The starting design is an antibody Fv, modelled with the loops of both chains resting on an ASCH domain-containing protein from an unclassified Sphingobium. Every structure and every effect on binding here is a computer prediction rather than a laboratory measurement.

The target: MLQTPTEFPHVGSYAVFRNTKVRIQRINPNGTRLVTGITDRRKQVTATVALDQLTAYAAPEDAIELWSSARIASVHSDAFTTRDDAWADFFAWHRNVYQREPAIDKAVFARRLSDSGFRMERRRPLYAKGIRNGFGFALLDAAEMAA

The starting design: VH: EVQLQQSGAELVKPGASVKLSCTASGFNITIDSIHWVKQRPEQGLEWIGRINPLDGEAKYDPKFQGKATITADTSSNTAYLQLSSLTSEDTAVYYCARKKRNFYWGQGTTLTVSS VL: DIVLTQSQKFMSTSVGDRVSVTCKASQNIDDDLAWYQQKPGQSPKALIYSADNRASGVPDRFTGSGSGTDFTLTISNVQSEDLAEYFCQQDLTFPYTFGGGTKLEIK

This is the structural model for those sequences.
């Protein structure tokens, strides 16, 4: 097990902090990380931690968790991805990785994404005809995920 | 090019069963699921269910549980819709379809249930 | 189940006119609505996905609009080949459901 991540953890990657799966939200200039997560008892965790307080997270078999690790670029900016755009990205990604479309629908996907710590918000994105449900993150460009 | 070729029209008696087929070309049904939709003039379009053979059993609208059985044969790239205990309410056009952003439909199979 | 209501079962129009087909959802579905065209004797063909995005090969005279519960398909500069039935379909959750359809007649 890695005592520190060998890939120099970036924003959006997962780690373990005090037995809780957390996501790296920001790397501060002093080397500490702002992390967020949800405990097994559904309690939200937000903390600023030193790198040595983090351990490696074993990659999950959960497709939505794997997708979020691979495709979400940032989580604390003014970024906003509509539920429809997040689903479309997950759908395409799932087909490429698993060679079959997901078995769940968009509503189940959105609920499970929310349950994993990505709160659904209501915003009016640029060019939208109205308020949309979505998530406060940006996705990597399709070219960055090509193949 | 993506195509869905459905079996020909069926005329069957009440109480019988029928099995309709849908052969896909241009994609693999293990990658993209096949959906089935029923169309009657006064009742419109009704989604029956979907199958991907790698996902195990098909999924159905509860209204069709017990009436419809969706299966697939990966070697022939073909999905099937079996309808049991046929009644006049099963008289309809049945479509298979592939779904990406939209449904892309086969040509339909007309089933007539008549005594 | 999400119920989609197309209150107009029939509409008549003339070549060159502008016509709007409406669809109301029984609950908020954001922009998760598609539109299909079915000409007599044919299978449905895709027109719109995600409320306002045209499917590949669909002429610019077809436009989708709306969000939440109220949706509209607008056909501008109606052509004789637009004689068809038009259906909305919700794309949010299983079971997928369809509107009852609107038949467009060309005078």
């Amino acid at each position: 097990m890695l005592q520190t991540p060998t890939e120099f953890p970036h924003v959006g990657s997962y780690a373990v902090f005090r037995n809780t799966k957390v996501r790296i939200q920001r790397i501060n200039p002093n080397g500490t990380r702002l992390v967020t997560g949800i405990t097994d008892r559904r309690k939200q965790v937000t903390a600023t931690v030193a790198l040595d307080q983090l351990t490696a997270y074993a990659a999950p078999e959960d497709a939505i968790e794997l997708w979020s690790s691979a495709r979400i670029a940032s989580v604390h900016s003014d970024a906003f991805t509509t539920r429809d755009d997040a689903w479309a990205d997950f759908f395409a990604w799932h087909r490429n990785v698993y060679q079959r479309e997901p078995a769940i629908d968009k509503a189940v996907f959105a609920r499970r994404l929310s349950d994993s710590g990505f709160r659904m918000e209501r915003r009016r994105p640029l060019y939208a005809k109205g308020i949309r449900n979505g998530f406060g993150f940006a996705l990597l460009d399709a070219a960055e995920m090509a193949a | 090019e993506v195509q869905l070729q459905q079996s020909g029209a069926e005329l069957v008696k009440p109480g019988a069963s029928v099995k309709l087929s849908c052969t896909a070309s241009g994609f693999n049904i293990t990658i993209d699921s096949i959906h089935w939709v029923k169309q009657r003039p006064e009742q419109g379009l009704e989604w029956i269910g979907r199958i991907n053979p790698l996902d195990g059993e098909a999924k159905y609208d509860p209204k069709f549980q017990g009436k419809a059985t969706i299966t697939a044969d990966t070697s022939s790239n073909t999905a099937y819709l079996q309808l049991s205990s046929l009644t006049s309410e099963d008289t309809a056009v049945y479509y298979c379809a592939r779904k990406k952003r939209n449904f892309y439909w086969g040509q339909g199979t007309t089933l007539t249930v008549s005594s | 189940d999400i119920v989609l209501t197309q209150s107009q079962k029939f509409m008549s129009t003339s070549v060159g006119d502008r016509v709007s087909v409406t669809c109301k959802a029984s609950q908020n579905i954001d922009d998760d609505l598609a539109w299909y065209q079915q000409k007599p004797g044919q299978s449905p063909k895709a027109l719109i996905y995600s409320a306002d995005n045209r499917a590949s090969g669909v002429p610019d005279r077809f436009t989708g609009s709306g969000s939440g519960t109220d949706f509209t398909l607008t056909i501008s500069n109606v052509q004789s080949e637009d004689l068809a039935e038009y259906f909305c379909q919700q794309d949010l959750t299983f079971p997928y459901t369809f509107g009852g359809g609107t038949k467009l007649e060309i005078k």

Numbering runs sequentially along each chain, not by an antibody scheme. The heavy chain lies along the target loop around Arg100 and Glu101 and reaches the neighbouring helices. The light chain sets aspartates against the target's Arg83, Lys106, Lys129 and Arg132. Each mutant is compared with the parent sequence, meaning the best design so far.

We begin with light-chain F94N. The phenylalanine, in CDR-L3, rests against target Asp105 and shares a backbone hydrogen bond with it. There is reason to expect that this change makes binding much weaker. The mutant finds no reliable placement, perhaps because this sequence needs the ring's broad surface.

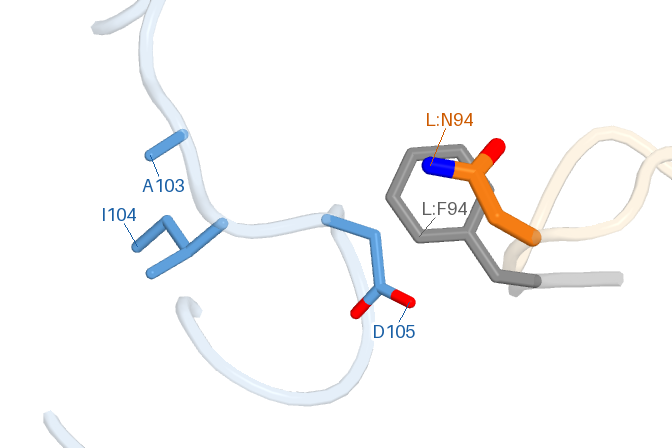
Light-chain F94N beside target Ala103, Ile104 and Asp105, with the old side chain gray, the new one orange and the target blue. Each close-up shows one of several predicted models, with close polar atoms joined by dashes; the description keeps to bonds found in a majority of the models.

Next come heavy-chain T30L and R101Y. Thr30 only grazes target Gln99 and Arg100, while Arg101, in CDR-H3, forms a salt bridge with target Asp84. This mutant is predicted to lose much of its affinity. Its position on the target is uncertain. Tyrosine cannot replace the charge pair, a plausible cost, though either change could be responsible.

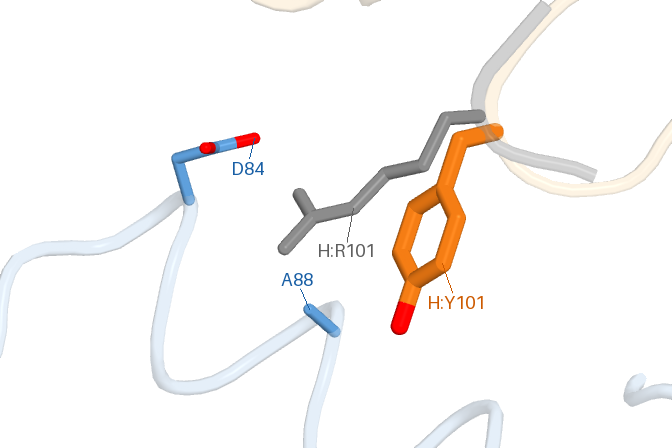
Heavy-chain R101Y, laid onto the parent's pose, near target Asp84 and Ala88.

Now consider heavy-chain K100Q. This CDR-H3 lysine holds its positive charge close to target Arg95. The predicted consequence is strengthened binding. Glutamine lightly brushes target Phe91, Arg95 and Glu101, while heavy-chain Arg50 loses its salt bridge to that glutamate. Relief of repulsion probably outweighs the loss, and K100Q joins the parent sequence.

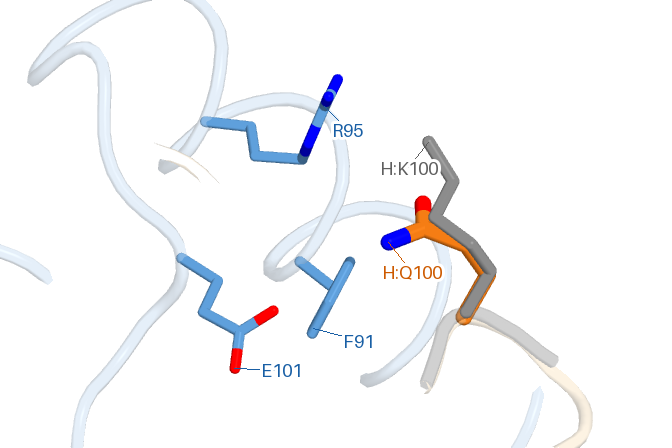
Heavy-chain K100Q among target Phe91, Arg95 and Glu101.

We pair heavy-chain S33K with light-chain D30Y. The serine hydrogen-bonds to target Glu101, and the aspartate has a salt bridge to target Arg83 and a hydrogen bond to Asn133. We can expect far weaker binding. No dependable pose emerges. Both new side chains are larger and a charge pair is removed, but we cannot apportion the damage.

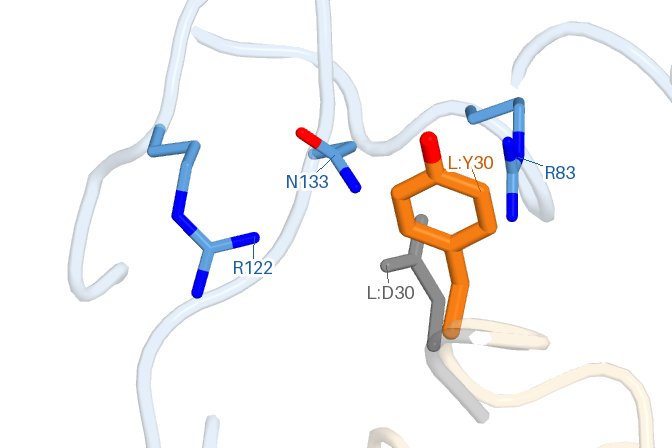
Light-chain D30Y, laid onto the parent's pose, near target Arg83, Arg122 and Asn133.

Take heavy-chain D32R with R50V. Asp32 pairs with target Arg95, though it also lies near Glu101, and Arg50 hydrogen-bonds to the backbone of target Ala103. The mutant's computed affinity falls sharply. It has no convincing placement. Arginine at 32 could repel target Arg95, and valine's side chain cannot donate a hydrogen bond, so both are suspects.

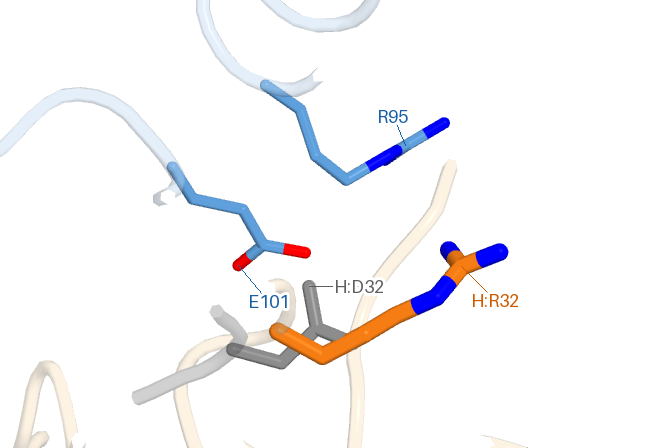
Heavy-chain D32R beside target Arg95 and Glu101.

The following mutant carries heavy-chain L54I and light-chain I29M. The leucine, in CDR-H2, leans on target Arg100, and the isoleucine scarcely reaches target Arg83. The modelled consequence is weakened binding. Yet Ile54 keeps the contact, Met29 gains a backbone hydrogen bond to Arg83, and light-chain Asp52 adds contacts with target Lys129. These contacts do not explain the decline.

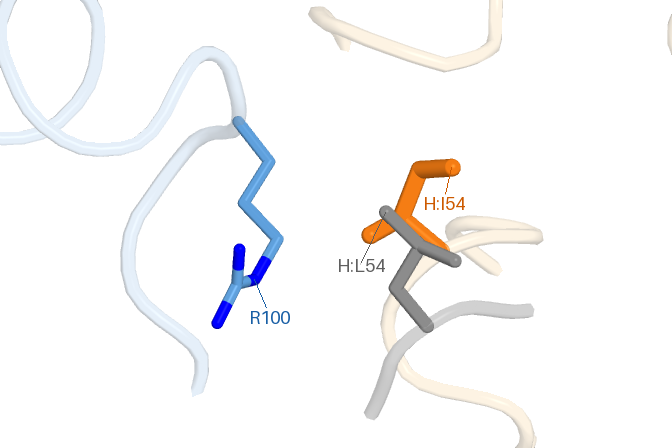
Heavy-chain L54I against target Arg100.

We turn to light-chain D32N and T93H. Asp32, in CDR-L1, bridges both Arg83 and Lys106 of the target, despite sitting near its Asp84. Thr93 hydrogen-bonds to target Asp105. There is reason to expect much weaker binding. The complex cannot be placed with confidence. Asparagine keeps the shape but not the charge behind those bridges, although histidine may contribute to the loss.

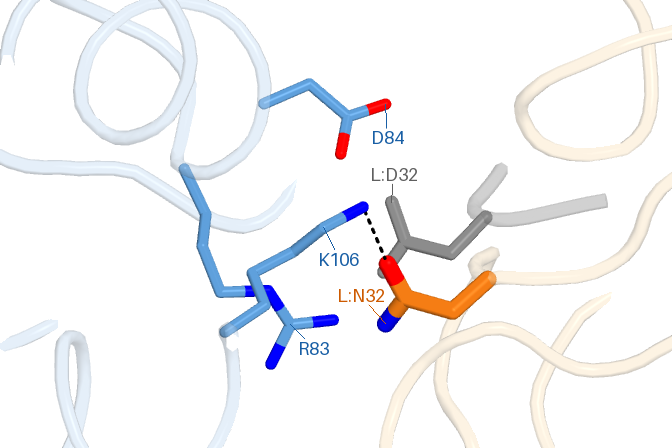
Light-chain D32N near target Arg83, Asp84 and Lys106.

Here light-chain D31N accompanies F94N. Asp31 forms a salt bridge with target Arg132, and Phe94 still lies on target Asp105. This mutant is predicted to gain affinity, and both changes enter the parent sequence. Asn31 stays against Arg132 without the bridge, and Asn94 keeps both the packing and the backbone bond. Elsewhere, light-chain Asp30 gains contact with Arg132, while heavy-chain Asp55 loses its bridge to target Arg100. The contacts offer no clear explanation. F94N fared badly alone, before K100Q, so its effect seems to depend on the surrounding sequence.

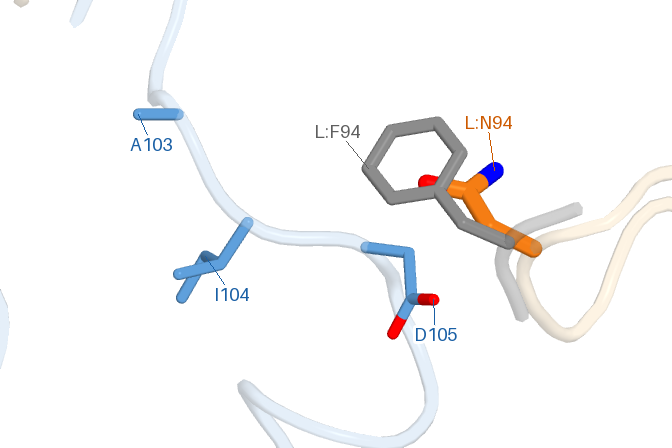
Light-chain F94N beside target Ala103, Ile104 and Asp105.

Now we combine heavy-chain S33L with light-chain L33V. The serine, in CDR-H1, bonds to target Glu101 through both backbone and side chain, while the light-chain leucine has no lasting target contact. The expected consequence is strengthened binding, and both changes are kept. Heavy-chain Leu33 retains the backbone bond and covers target Glu101 and Ala103, and its neighbour Ile31 shifts from target Gln99 to Arg100. Broader nonpolar packing may be the reason, though Val33, still away from the target, could help indirectly.

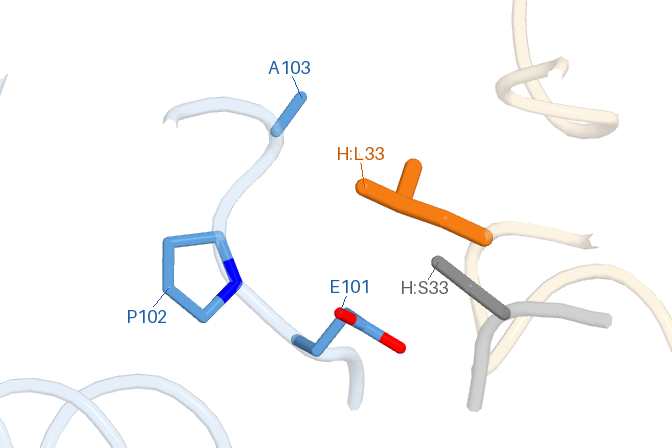
Heavy-chain S33L over target Glu101, Pro102 and Ala103.

Heavy-chain L33P then comes with light-chain L92I. Leu33 holds the contacts just described. Leu92 nestles against target Arg83, Lys106 and Ala107, bonding backbone to backbone with the alanine. Binding is expected to become far weaker. No trustworthy pose remains. Proline lacks a backbone NH, and isoleucine branches close to the main chain, so either might disturb these backbone bonds.

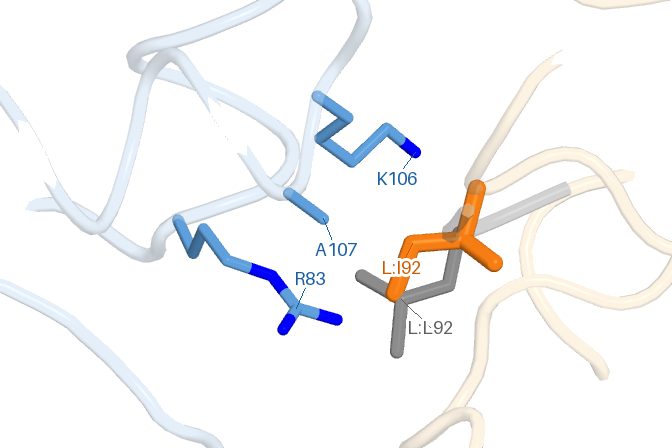
Light-chain L92I near target Arg83, Lys106 and Ala107.

Light-chain D32G stands alone, removing the side chain that bridges target Arg83 and Lys106. The mutant loses a great deal of predicted affinity. It settles into no clear pose. With only one change, this is our most direct evidence that the aspartate is an anchor, though glycine may also loosen the loop.

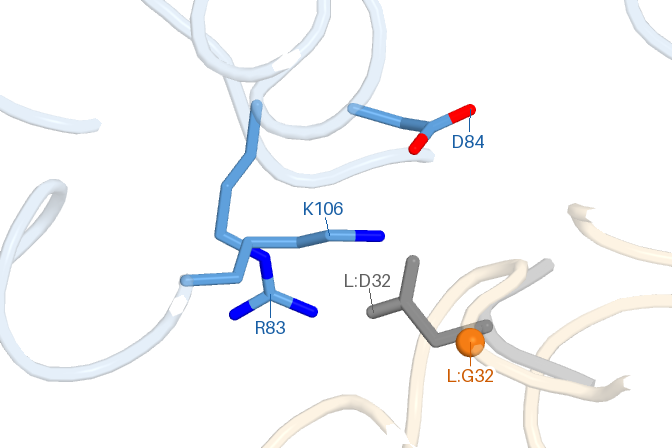
Light-chain D32G, laid onto the parent's pose, near target Arg83, Asp84 and Lys106.

Next door is light-chain N31Y, where the asparagine rests on target Arg132. The computed consequence is greatly weakened binding. Tyrosine touches target Ile131 and Arg132 and hydrogen-bonds to the Ile131 backbone. However, light-chain Asp30 loses contact with Arg132, light-chain Leu92 with target Arg83, and heavy-chain Ile31 with target Arg100. The bulky ring may win local contacts by shifting the wider fit.

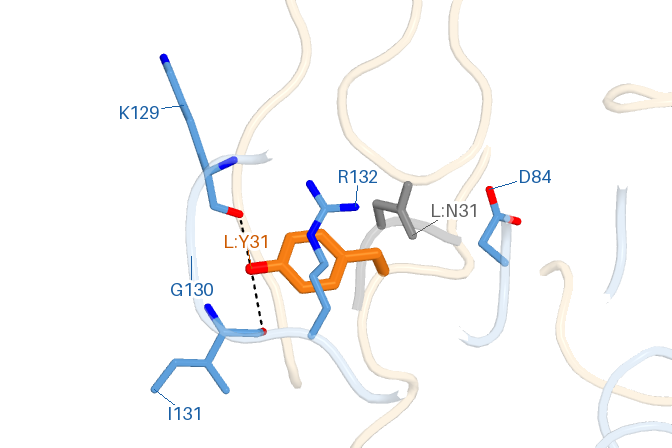
Light-chain N31Y with target Asp84, Lys129, Gly130, Ile131 and Arg132.

Heavy-chain L33K replaces the leucine covering target Glu101 and Ala103. There is reason to expect much weaker binding. Lysine nevertheless forms a salt bridge with Glu101 and hydrogen bonds to the target backbone at Pro102 and Ala103. Packing on Ala103 goes, as does heavy-chain Ile31's contact with target Arg100. The new bonds may not repay the cost of stripping water from a charged group.

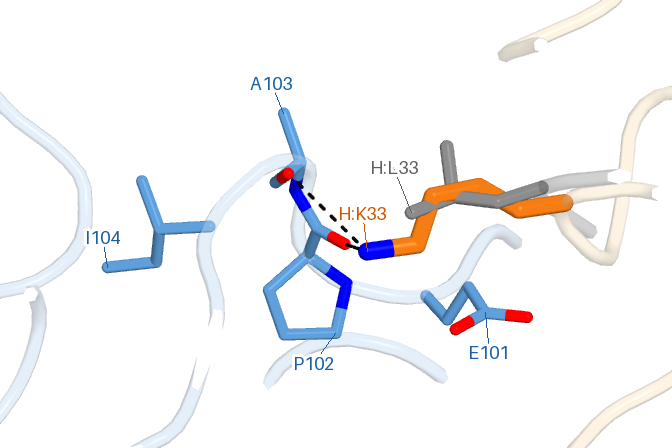
Heavy-chain L33K beside target Glu101, Pro102, Ala103 and Ile104.

We also try heavy-chain I31M with light-chain D32Q. Ile31 lies against target Arg100 and bonds to the Glu101 backbone, while Asp32 holds its two salt bridges. This mutant's modelled affinity drops steeply. Methionine keeps the backbone bond and adds one to target Arg95, but leaves Arg100. Glutamine hydrogen-bonds to target Asp84 and Lys106, and light-chain Asp91 picks up a bridge to that lysine. Losing Asp32's charge fits the earlier results, though I31M may share responsibility.

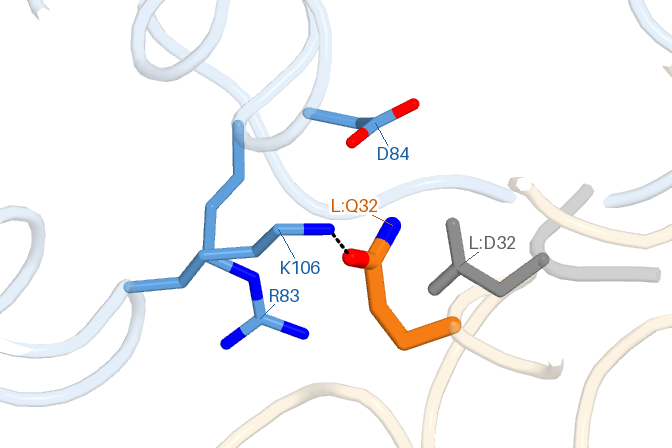
Light-chain D32Q among target Arg83, Asp84 and Lys106.

The best design overall carries heavy-chain S33L and K100Q with light-chain D31N, L33V and F94N. It is predicted to bind far better than the starting design, with a confidently modelled interface.

Its sequence: VH: EVQLQQSGAELVKPGASVKLSCTASGFNITIDLIHWVKQRPEQGLEWIGRINPLDGEAKYDPKFQGKATITADTSSNTAYLQLSSLTSEDTAVYYCARKQRNFYWGQGTTLTVSS VL: DIVLTQSQKFMSTSVGDRVSVTCKASQNIDNDVAWYQQKPGQSPKALIYSADNRASGVPDRFTGSGSGTDFTLTISNVQSEDLAEYFCQQDLTNPYTFGGGTKLEIK

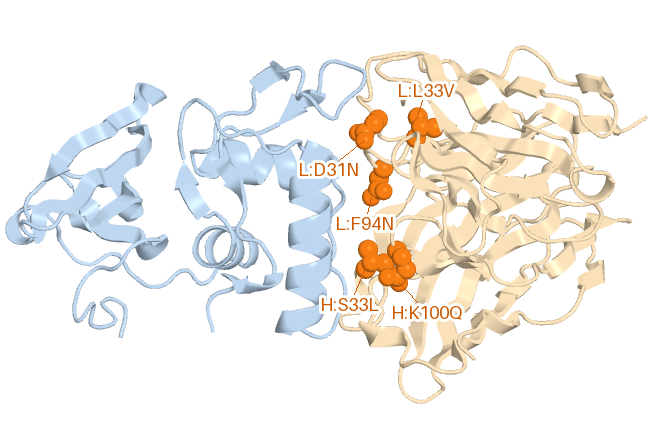
The final complex, with the target pale blue, the binder pale orange and the side chains that differ from the start as orange spheres.

So what does this target want? The predictions favor an aspartate at light-chain 32, facing target Arg83 and Lys106. They also favor keeping light-chain Asp30 and heavy-chain Asp32 and Arg101 opposite their charged partners, though these were only changed in pairs. Heavy-chain 33 suits leucine over target Glu101 and Ala103, and heavy-chain 100 suits neutral glutamine near target Arg95. Backbone bonds from heavy-chain 31 and 33 and light-chain 92 and 94 hold the target stretch from Glu101 to Ala107, with the asparagine at light-chain 94 favored only alongside Asn31 and heavy-chain Gln100. The predictions argue against lysine at heavy-chain 33 or 100, a bulky ring at light-chain 31, and removing the charge at light-chain 32, even when the replacement makes attractive new contacts.